# Mutating an antibody Fv against HPr

The binder covered a stretch of beta sheet and its neighbouring loops on HPr, a phosphoryl transfer protein from Bacillaceae. This surface offered a small hydrophobic patch, exposed backbone and several acidic side chains.

Target: MKLTVQKPIFADAASQFVNTASKYNATILLKKDHWVVDSKSLLGVLALALQPGQEVDITFEGEGSDAFAQELVDAGLFAK

Starting Fv: VH: QVQLVQSGAEVKKPGASVKVSCKASGYIFTRYFHHWVRQAPGQGLEWMGRIYSQESLLKYAPRLQDRVTMTRDTSTSTVYMELSSLRSEDTAVYYCARGDKEPPLAIAYWGQGTTVTVSS VL: DVVMTQSPLSLPVTLGQPASISCKSSQSLLDDEGDNKLNWFQQRPGQSPRRLIYEGSNRASGVPDRFSGSGSGTDFTLKISRVEAEDVGVYYCMQNFQAPYTFGQGTRLEIK

Backbone model:
């Protein structure tokens, strides 16, 4: 799924993203350009240095993709 | 050209361990998942697990998780699979495979296979 | 675990005729984005598997257009429009919707 970054994913926003991803028992891949990182890894997420207006692809292994995306939107971190 | 070249055939006794290597070339090794899949004689395919540059993305099939270890060496672009406490039912051809760029978890390319025979 | 069931297990076909292989999963492989996490592989005699189809219907690079995949959710079909001698082998479906990834039993295609 494709999402647009709404805030710099740094510090508290990065922790919030990782904590949200960690609620799910699935593998969740966060993808930007050539980089694929584990959405549950704070260091991995920080390494992408996501900024507002950037697009990311999220690959979700299993069920829960819509709920995860909605939580990120409700938190103001990403938009659809 | 994507190439996955595996180590040679092995004959083992029950209770031993085997370590199969898979040397990759023709792509940026760290950008792809690698998988191991085995095929017993005259039988279908069994996925054993996958490995990536981030260790948190390592996953083993639950049936094998107590006996399988997958590692990689970035400096030689090589993935390894080690299976311990071998049984006769572990006799199989062991394949390494590379994932895709998109979608990243699909299996796209296969090595030539390594025959492991477990007999007393 | 997701169980993958293929039919038929043995498929004798006359050269130049169509072939059709069914694969059924014990649960839906359709993700929330509308992608089917279903793959097809060909294994020629004495060779490694080769990817034919990914995500239900997308032909992999270098795969002839006589191969097509269709279906959604739990029911999938691989079709070969005109069987050639080089198509002899075993065909497997595989799901990558959730680990452990699982394969069908295989369908042996042979020329009668």
């Amino acid at each position: 799924m494709k999402l647009t970054v709404q805030k710099p994913i740094f510090a508290d926003a990065a922790s919030q993203f990782v904590n949200t991803a960690s609620k799910y028992n699935a593998t969740i891949l966060l993808k930007k350009d050539h980089w694929v990182v584990d959405s549950k890894s704070l260091l991995g997420v920080l390494a992408l240095a996501l900024q507002p207006g950037q697009e990311v692809d999220i690959t979700f292994e299993g069920e829960g993709s819509d709920a995860f995306a909605q939580e990120l939107v409700d938190a103001g971190l990403f938009a659809k | 050209q994507v190439q996955l070249v595996q180590s040679g055939a092995e004959v083992k006794k029950p209770g031993a361990s085997v370590k199969v290597s898979c040397k990759a070339s023709g792509y940026i090794f760290t950008r792809y998942f690698h998988h191991w899949v085995r095929q017993a004689p005259g039988q279908g395919l069994e996925w054993m697990g996958r490995i990536y540059s981030q260790e948190s993305l390592l996953k083993y099939a639950p049936r094998l998780q107590d006996r399988v270890t997958m590692t990689r060496d970035t400096s030689t672009s090589t993935v390894y699979m080690e299976l311990s406490s071998l049984r006769s039912e572990d006799t199989a051809v062991y394949y390494c495979a590379r994932g895709d760029k998109e979608p990243p978890l699909a299996i796209a390319y296969w090595g030539q296979g390594t025959t492991v025979t477990v007999s007393s | 675990d997701v169980v993958m069931t293929q039919s038929p297990l043995s498929l004798p076909v006359t050269l130049g005729q169509p072939a059709s292989i069914s694969c059924k999963s014990s649960q839906s492989l359709l993700d929330d984005e509308g992608d089917n996490k279903l793959n097809w592989f060909q294994q020629r005699p004495g060779q490694s598997p080769r990817r034919l189809i990914y995500e239900g219907s997308n032909r992999a690079s270098g795969v002839p257009d006589r191969f097509s995949g269709s279906g959604s959710g739990t029911d999938f079909t691989l079709k070969i429009s005109r069987v050639e001698a080089e198509d002899v082998g075993v065909y497997y479906c595989m799901q990558n919707f959730q680990a452990p990834y699982t394969f069908g039993q295989g369908t042996r295609l042979e020329i009668k």

Nothing was measured in a lab: the structures were computed, and each effect was called from the predicted interface. Numbering is sequential along each chain. Binder residues are marked heavy or light, and all others belong to the target. Each step built on the running best, and only improvements were carried forward.

## 1. Heavy Gln54Ile + Ser56Arg

Our model estimated that this pair diminished binding. In CDR-H2, heavy Gln54 had rested against Val37 and hydrogen-bonded to the Asp38 backbone, while heavy Ser56 bonded to Asp38. Isoleucine cannot make a side-chain hydrogen bond, a possible cause, though the variant could not be placed reliably.

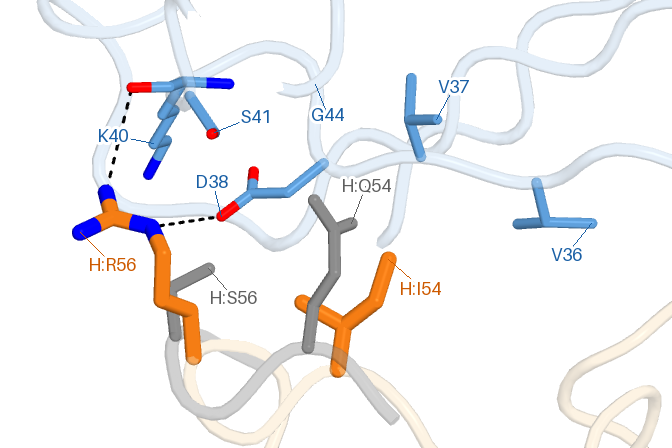
Heavy Gln54Ile + Ser56Arg, with old side chains gray, new ones orange and target residues, including Val37 and Asp38, blue. In every panel, a dashed line is a polar contact in that particular model; some don't hold up in repeat predictions, and the text doesn't count them.

## 2. Heavy Tyr52Glu + Ser56Asn

For this variant, predicted binding deteriorated sharply. Heavy Tyr52 had lain against Val36 and bonded to its backbone. No dependable pose emerged, but a carboxylate may have been poorly suited beside that hydrophobic valine.

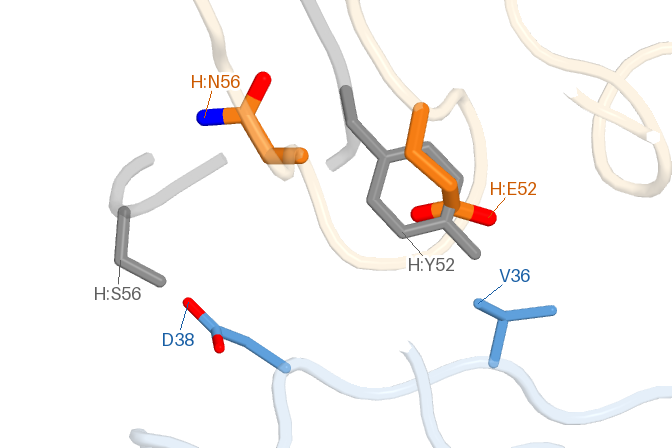
Heavy Tyr52Glu + Ser56Asn with target Val36 and Asp38.

## 3. Heavy Arg31Tyr + Ser56Asp, light Asp32Ser + Tyr101Arg

Computed affinity stayed about level with the running best. Light Ser32 removed a negative charge near Asp66, and light Arg101 replaced a hydrogen bond to Glu61 with a salt bridge. However, heavy Asp56 and heavy Gln54 both let go of Asp38, so gains and losses may have cancelled.

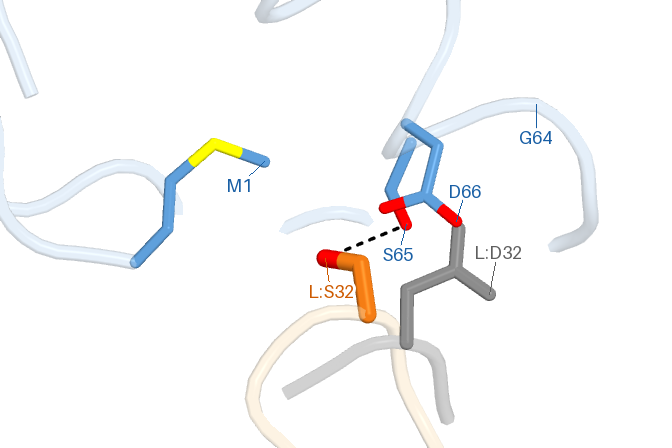
Light Asp32Ser with target Ser65 and Asp66.

## 4. Heavy Arg31Asp + Arg50Thr

The model estimated that these mutations greatly diminished binding. Heavy Arg31 had contacted His34, and heavy Arg50 had bonded to Thr27 and formed a salt bridge with Glu61. The new pose was uncertain, but short, neutral threonine could not have supplied that bridge.

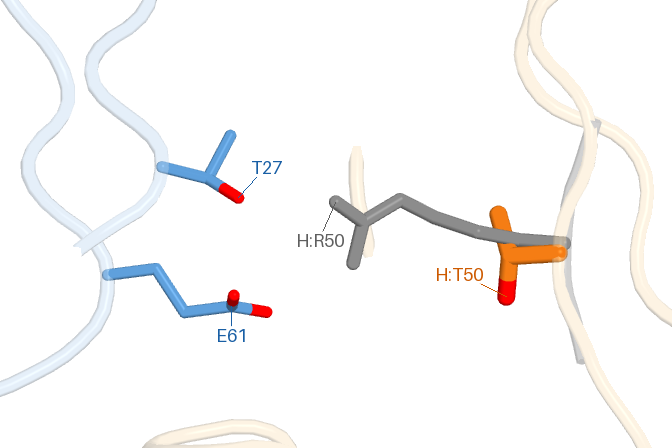
Heavy Arg50Thr laid onto the earlier pose, with target Thr27 and Glu61.

## 5. Heavy Arg31Gln + Ser56Glu

Binding probably deteriorated, according to the prediction. Heavy Gln31 only grazed His34, and heavy Glu56 lost serine's bond to Asp38. Heavy Gln54 also left Val37 and Asp38, and heavy Leu57 left Leu29, suggesting that charge repulsion loosened CDR-H2.

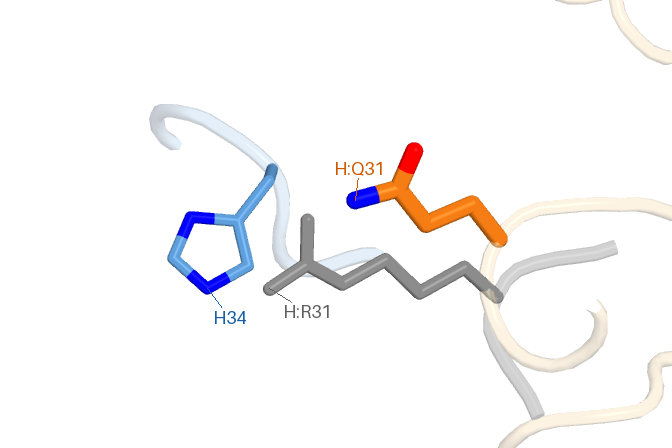
Heavy Arg31Gln with target His34.

## 6. Heavy Arg50Ser + Ser56Arg, light Phe97Ser + Ala99Tyr

Predicted affinity fell far below the running best. The mutations removed the heavy Arg50 charge that had paired with Glu61 and the light Phe97 ring that had covered Gly62 and Glu63. Without a trustworthy pose, the blame could not be divided.

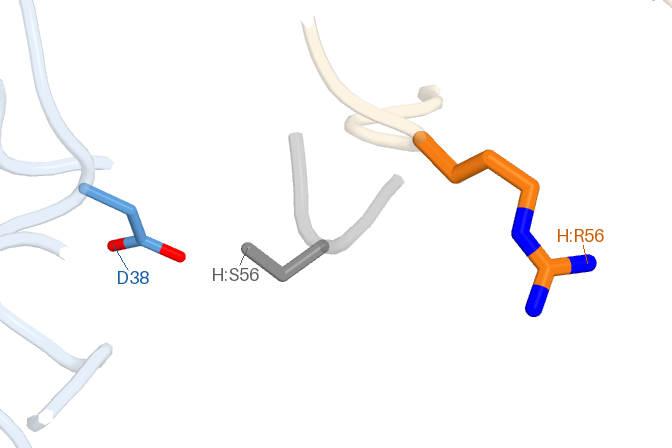
Heavy Ser56Arg laid onto the earlier pose, with target Asp38.

## 7. Heavy Arg50Tyr + Glu102Gln

Our model estimated a large loss of binding. Heavy Arg50 had paired with Glu61, and heavy Glu102 in CDR-H3 with Lys31. Neutralizing both plausibly cost charge complementarity, although the resulting complex was too uncertain to inspect.

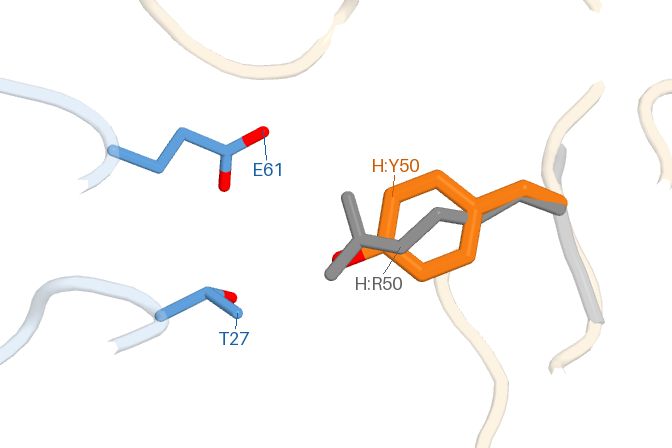
Heavy Arg50Tyr laid onto the earlier pose, with target Thr27 and Glu61.

## 8. Heavy Tyr52Trp + Leu105Lys, light Ala99Tyr + Tyr101Lys

Modelled binding deteriorated severely. Heavy Leu105 had sat against Leu29 and Glu61, and light Tyr101 had hydrogen-bonded to Glu61. Lysine beside a hydrophobic patch, or crowding from the larger rings, could have been responsible, but no reliable pose was available to check.

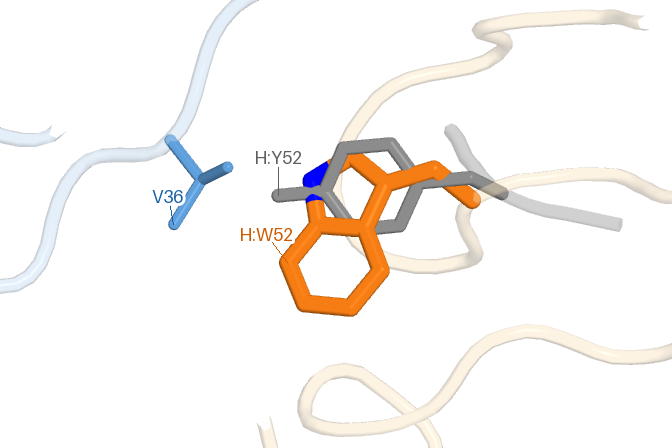
Heavy Tyr52Trp with target Val36.

## 9. Heavy Ser56Tyr, light Gln98Lys

Expected affinity stayed roughly level. Light Gln98 in CDR-L3 had only brushed Glu61, whereas lysine formed a salt bridge with Glu63. That gain was perhaps offset in CDR-H2, where heavy Tyr56 found no stable partner and heavy Gln54 moved from Val37 and Asp38 to Trp35.

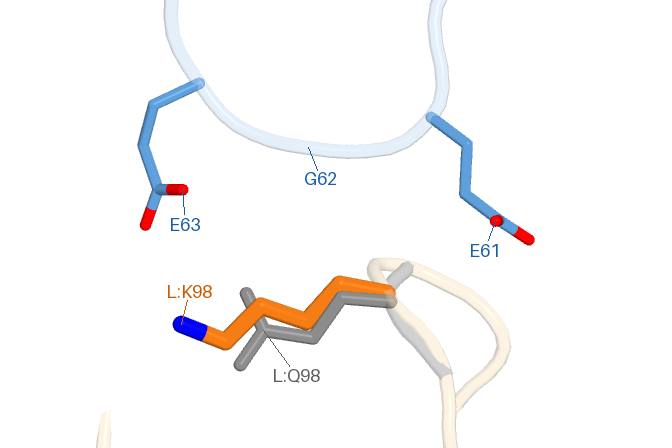
Light Gln98Lys with target Glu61, Gly62 and Glu63.

## 10. Heavy Arg31Trp + Arg50His + Glu102Asn + Pro104Gly

The model estimated that this set diminished binding. Heavy Trp31 kept the His34 contact, but heavy His50 and heavy Asn102 lost their predecessors' salt bridges, and heavy Gly104 left Leu29. Heavy Lys59 took over Thr27 and Glu61, and heavy Pro103 reached Leu29, apparently without fully compensating.

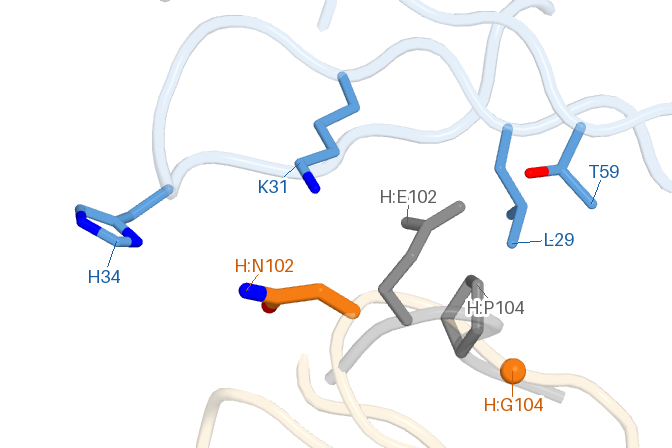
Heavy Glu102Asn + Pro104Gly with target Leu29, Lys31 and His34.

## 11. Heavy Arg50Lys, light Glu33Trp

Binding was predicted to deteriorate. Heavy Lys50 preserved arginine's interactions with Thr27 and Glu61. In CDR-L1, light Trp33 lay against Met1, Phe60 and Ser65 but lacked glutamate's hydrogen bond to the Met1 backbone. That bond may have mattered more than the added packing, though lysine could also have contributed.

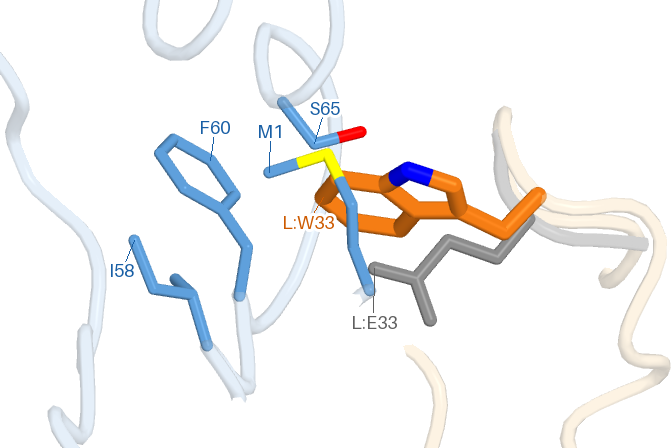
Light Glu33Trp with target Met1, Phe60 and Ser65.

## 12. Heavy Ser56Lys, light Phe97Leu

Computed affinity fell relative to the running best. The serine bonded to Asp38 and the ring over Gly62 and Glu63 were both replaced, and the pose became uncertain. Lysine's charge complemented Asp38, but its length may have fitted poorly.

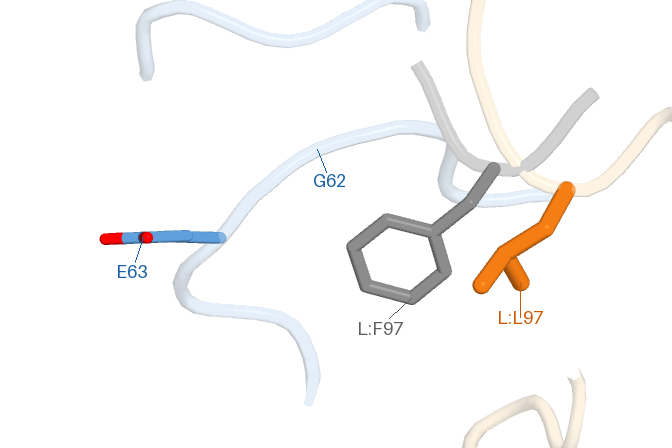
Light Phe97Leu with target Gly62 and Glu63.

## 13. Heavy Lys101Glu, light Phe97Thr

Our model estimated that this pair boosted binding, making it the running best. Heavy Lys101 had hardly reached Lys31 and His34, whereas heavy Glu101 made a backbone hydrogen bond with Lys31 and also bonded to His34. Light Thr97 gave up phenylalanine's packing and its backbone bond to Gly62. Reversing the charge near Lys31 therefore seemed the likelier benefit, but it was not tested alone.

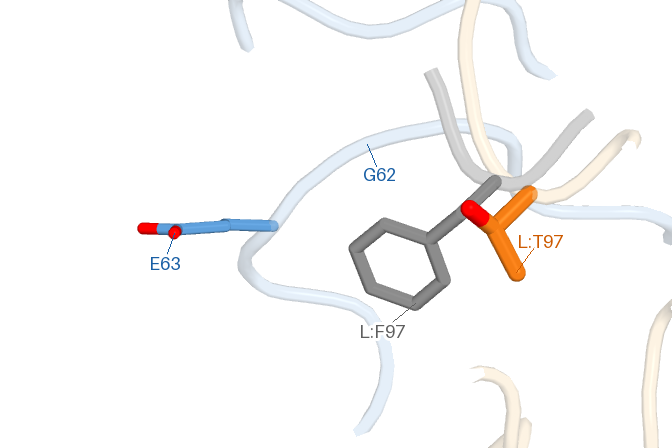
Light Phe97Thr with target Gly62 and Glu63.

## 14. Heavy Arg31Phe, light Gln98Val

For this variant, modelled binding deteriorated. Heavy Phe31 met His34 as arginine had, and light Val98 remained at the fringe of Glu61. Those contacts explained little, but the loss of the salt bridge between heavy Glu102 and Lys31 offered a possible indirect cause.

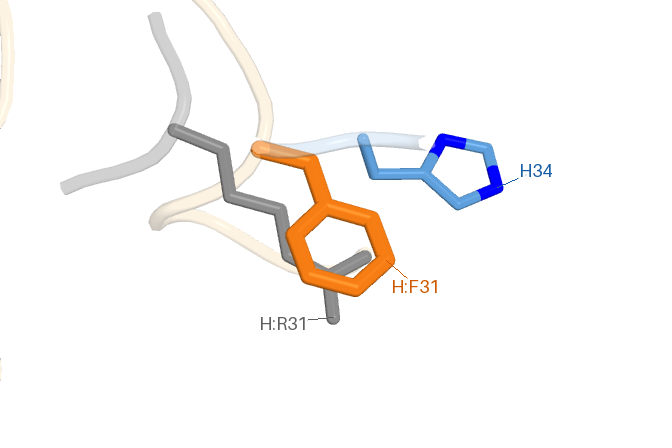
Heavy Arg31Phe with target His34.

## 15. Heavy Phe33His + Ser56Asn

Predicted affinity fell steeply. Heavy Phe33 in CDR-H1 had pressed against Leu29, which a more polar histidine would probably cover less well. The Asp38 partner, heavy Ser56, changed too, and no convincing pose separated the effects.

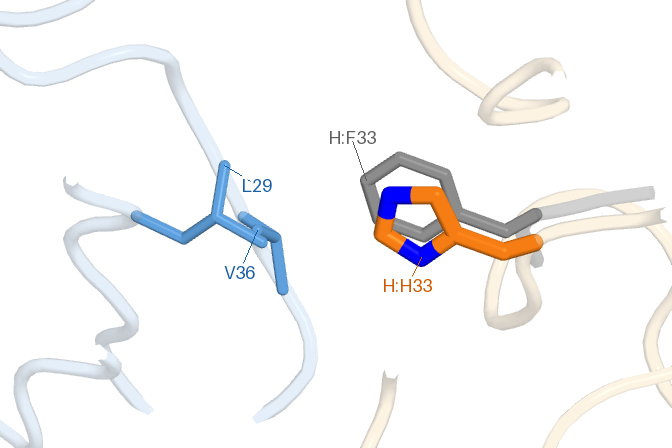
Heavy Phe33His with target Leu29 and Val36.

## 16. Heavy Arg31Phe + Tyr52Gly

The model estimated that these mutations boosted binding, and both were carried forward. Heavy Phe31 now reached Trp35 as well as His34. Heavy Gly52 lost tyrosine's hold on Val36, but heavy Ser53 took over the bond to that backbone, and heavy Gln54 gained one to Ser41. Removing the ring may have let the loop settle differently.

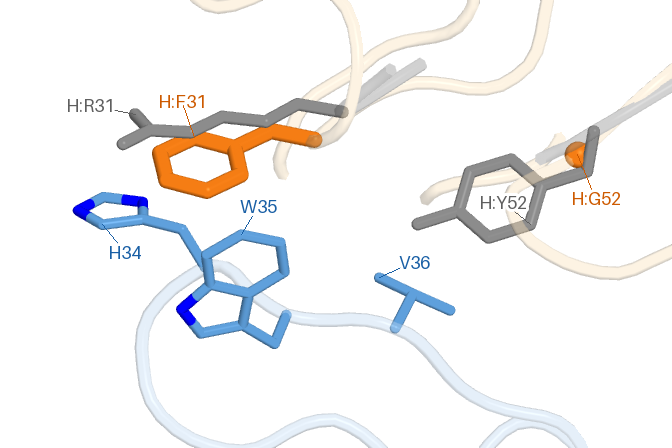
Heavy Arg31Phe + Tyr52Gly with target His34, Trp35 and Val36.

## 17. Heavy Thr30Ile, light Thr97Phe

Predicted binding persisted essentially unchanged. Heavy Ile30 made fuller contact with Trp35 than threonine had, and light Phe97 recovered its Gly62 backbone bond and its packing against Gly62 and Glu63. The contacts did not explain why no gain followed.

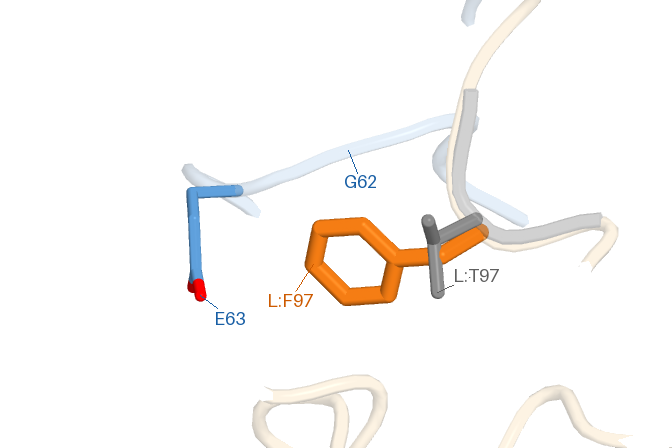
Light Thr97Phe with target Gly62 and Glu63.

## 18. Heavy Pro103Arg, light Asp32Arg + Glu33Asp + Gln98Val

Computed affinity rose relative to the running best, and the whole set was kept. Light Asp32 had held a like charge near Asp66, whereas light Arg32 formed a salt bridge with it and bonded to the Gly64 backbone. Light Asp33 retained the Met1 backbone bond, light Val98 settled against Gly62, and light Thr97 gained a backbone bond there. Heavy Arg103, like proline, had no lasting target contact. The charge reversal was an appealing explanation, but no mutation was isolated.

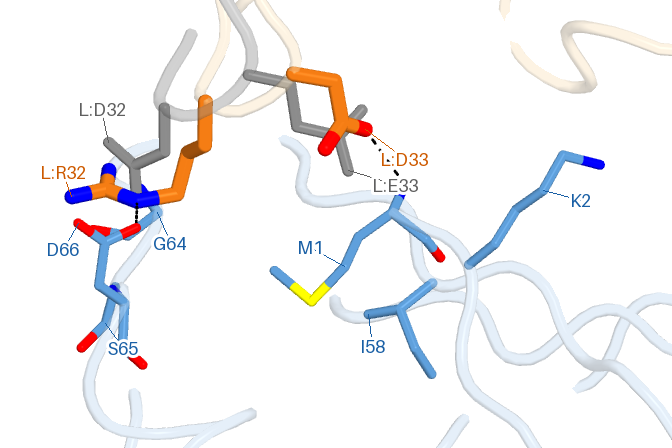
Light Asp32Arg + Glu33Asp with target Met1, Gly64, Ser65 and Asp66.

## What this target wants from a binder

The design from step 18 was the overall best, with a confidently modelled interface and far better predicted binding than the start. It carried heavy Arg31Phe + Tyr52Gly + Lys101Glu + Pro103Arg and light Asp32Arg + Glu33Asp + Phe97Thr + Gln98Val.

Final Fv: VH: QVQLVQSGAEVKKPGASVKVSCKASGYIFTFYFHHWVRQAPGQGLEWMGRIGSQESLLKYAPRLQDRVTMTRDTSTSTVYMELSSLRSEDTAVYYCARGDEERPLAIAYWGQGTTVTVSS VL: DVVMTQSPLSLPVTLGQPASISCKSSQSLLDRDGDNKLNWFQQRPGQSPRRLIYEGSNRASGVPDRFSGSGSGTDFTLKISRVEAEDVGVYYCMQNTVAPYTFGQGTRLEIK

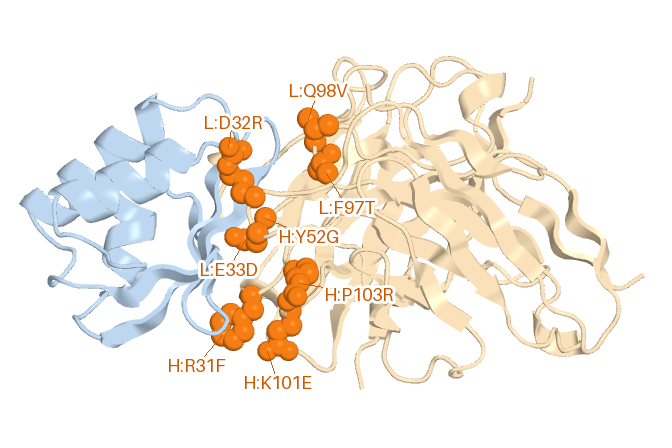
The final complex, with the target pale blue, the binder pale orange and side chains that differ from the start as orange spheres.

Because mutations always came in groups, preferences at single positions remain inferences. The predictions favored hydrophobic cover for Leu29 from heavy Phe33, heavy Leu57, heavy Pro104 and heavy Leu105. They also favored heavy Phe31 against His34 and Trp35 when it came with glycine at heavy 52.

Around that core, they favored complementary polar partners: heavy Arg50, heavy Lys59 and light Tyr101 for Glu61, heavy Glu101 near Lys31 and His34, and light Arg32 for Asp66. Small, polar heavy Ser56 suited Asp38, while heavy Ser53, heavy Gln54, light Asp33 and the main chain of light Thr97 bonded to exposed target backbone.

The predictions argued against replacing heavy Arg50, since every variant that did so fared worse, and against putting polar or charged residues over Leu29. No variant that replaced heavy Ser56 improved, even with a charge opposite to that of Asp38. Extra packing was no guarantee of better predicted binding either, particularly where a hydrogen bond was given up for it.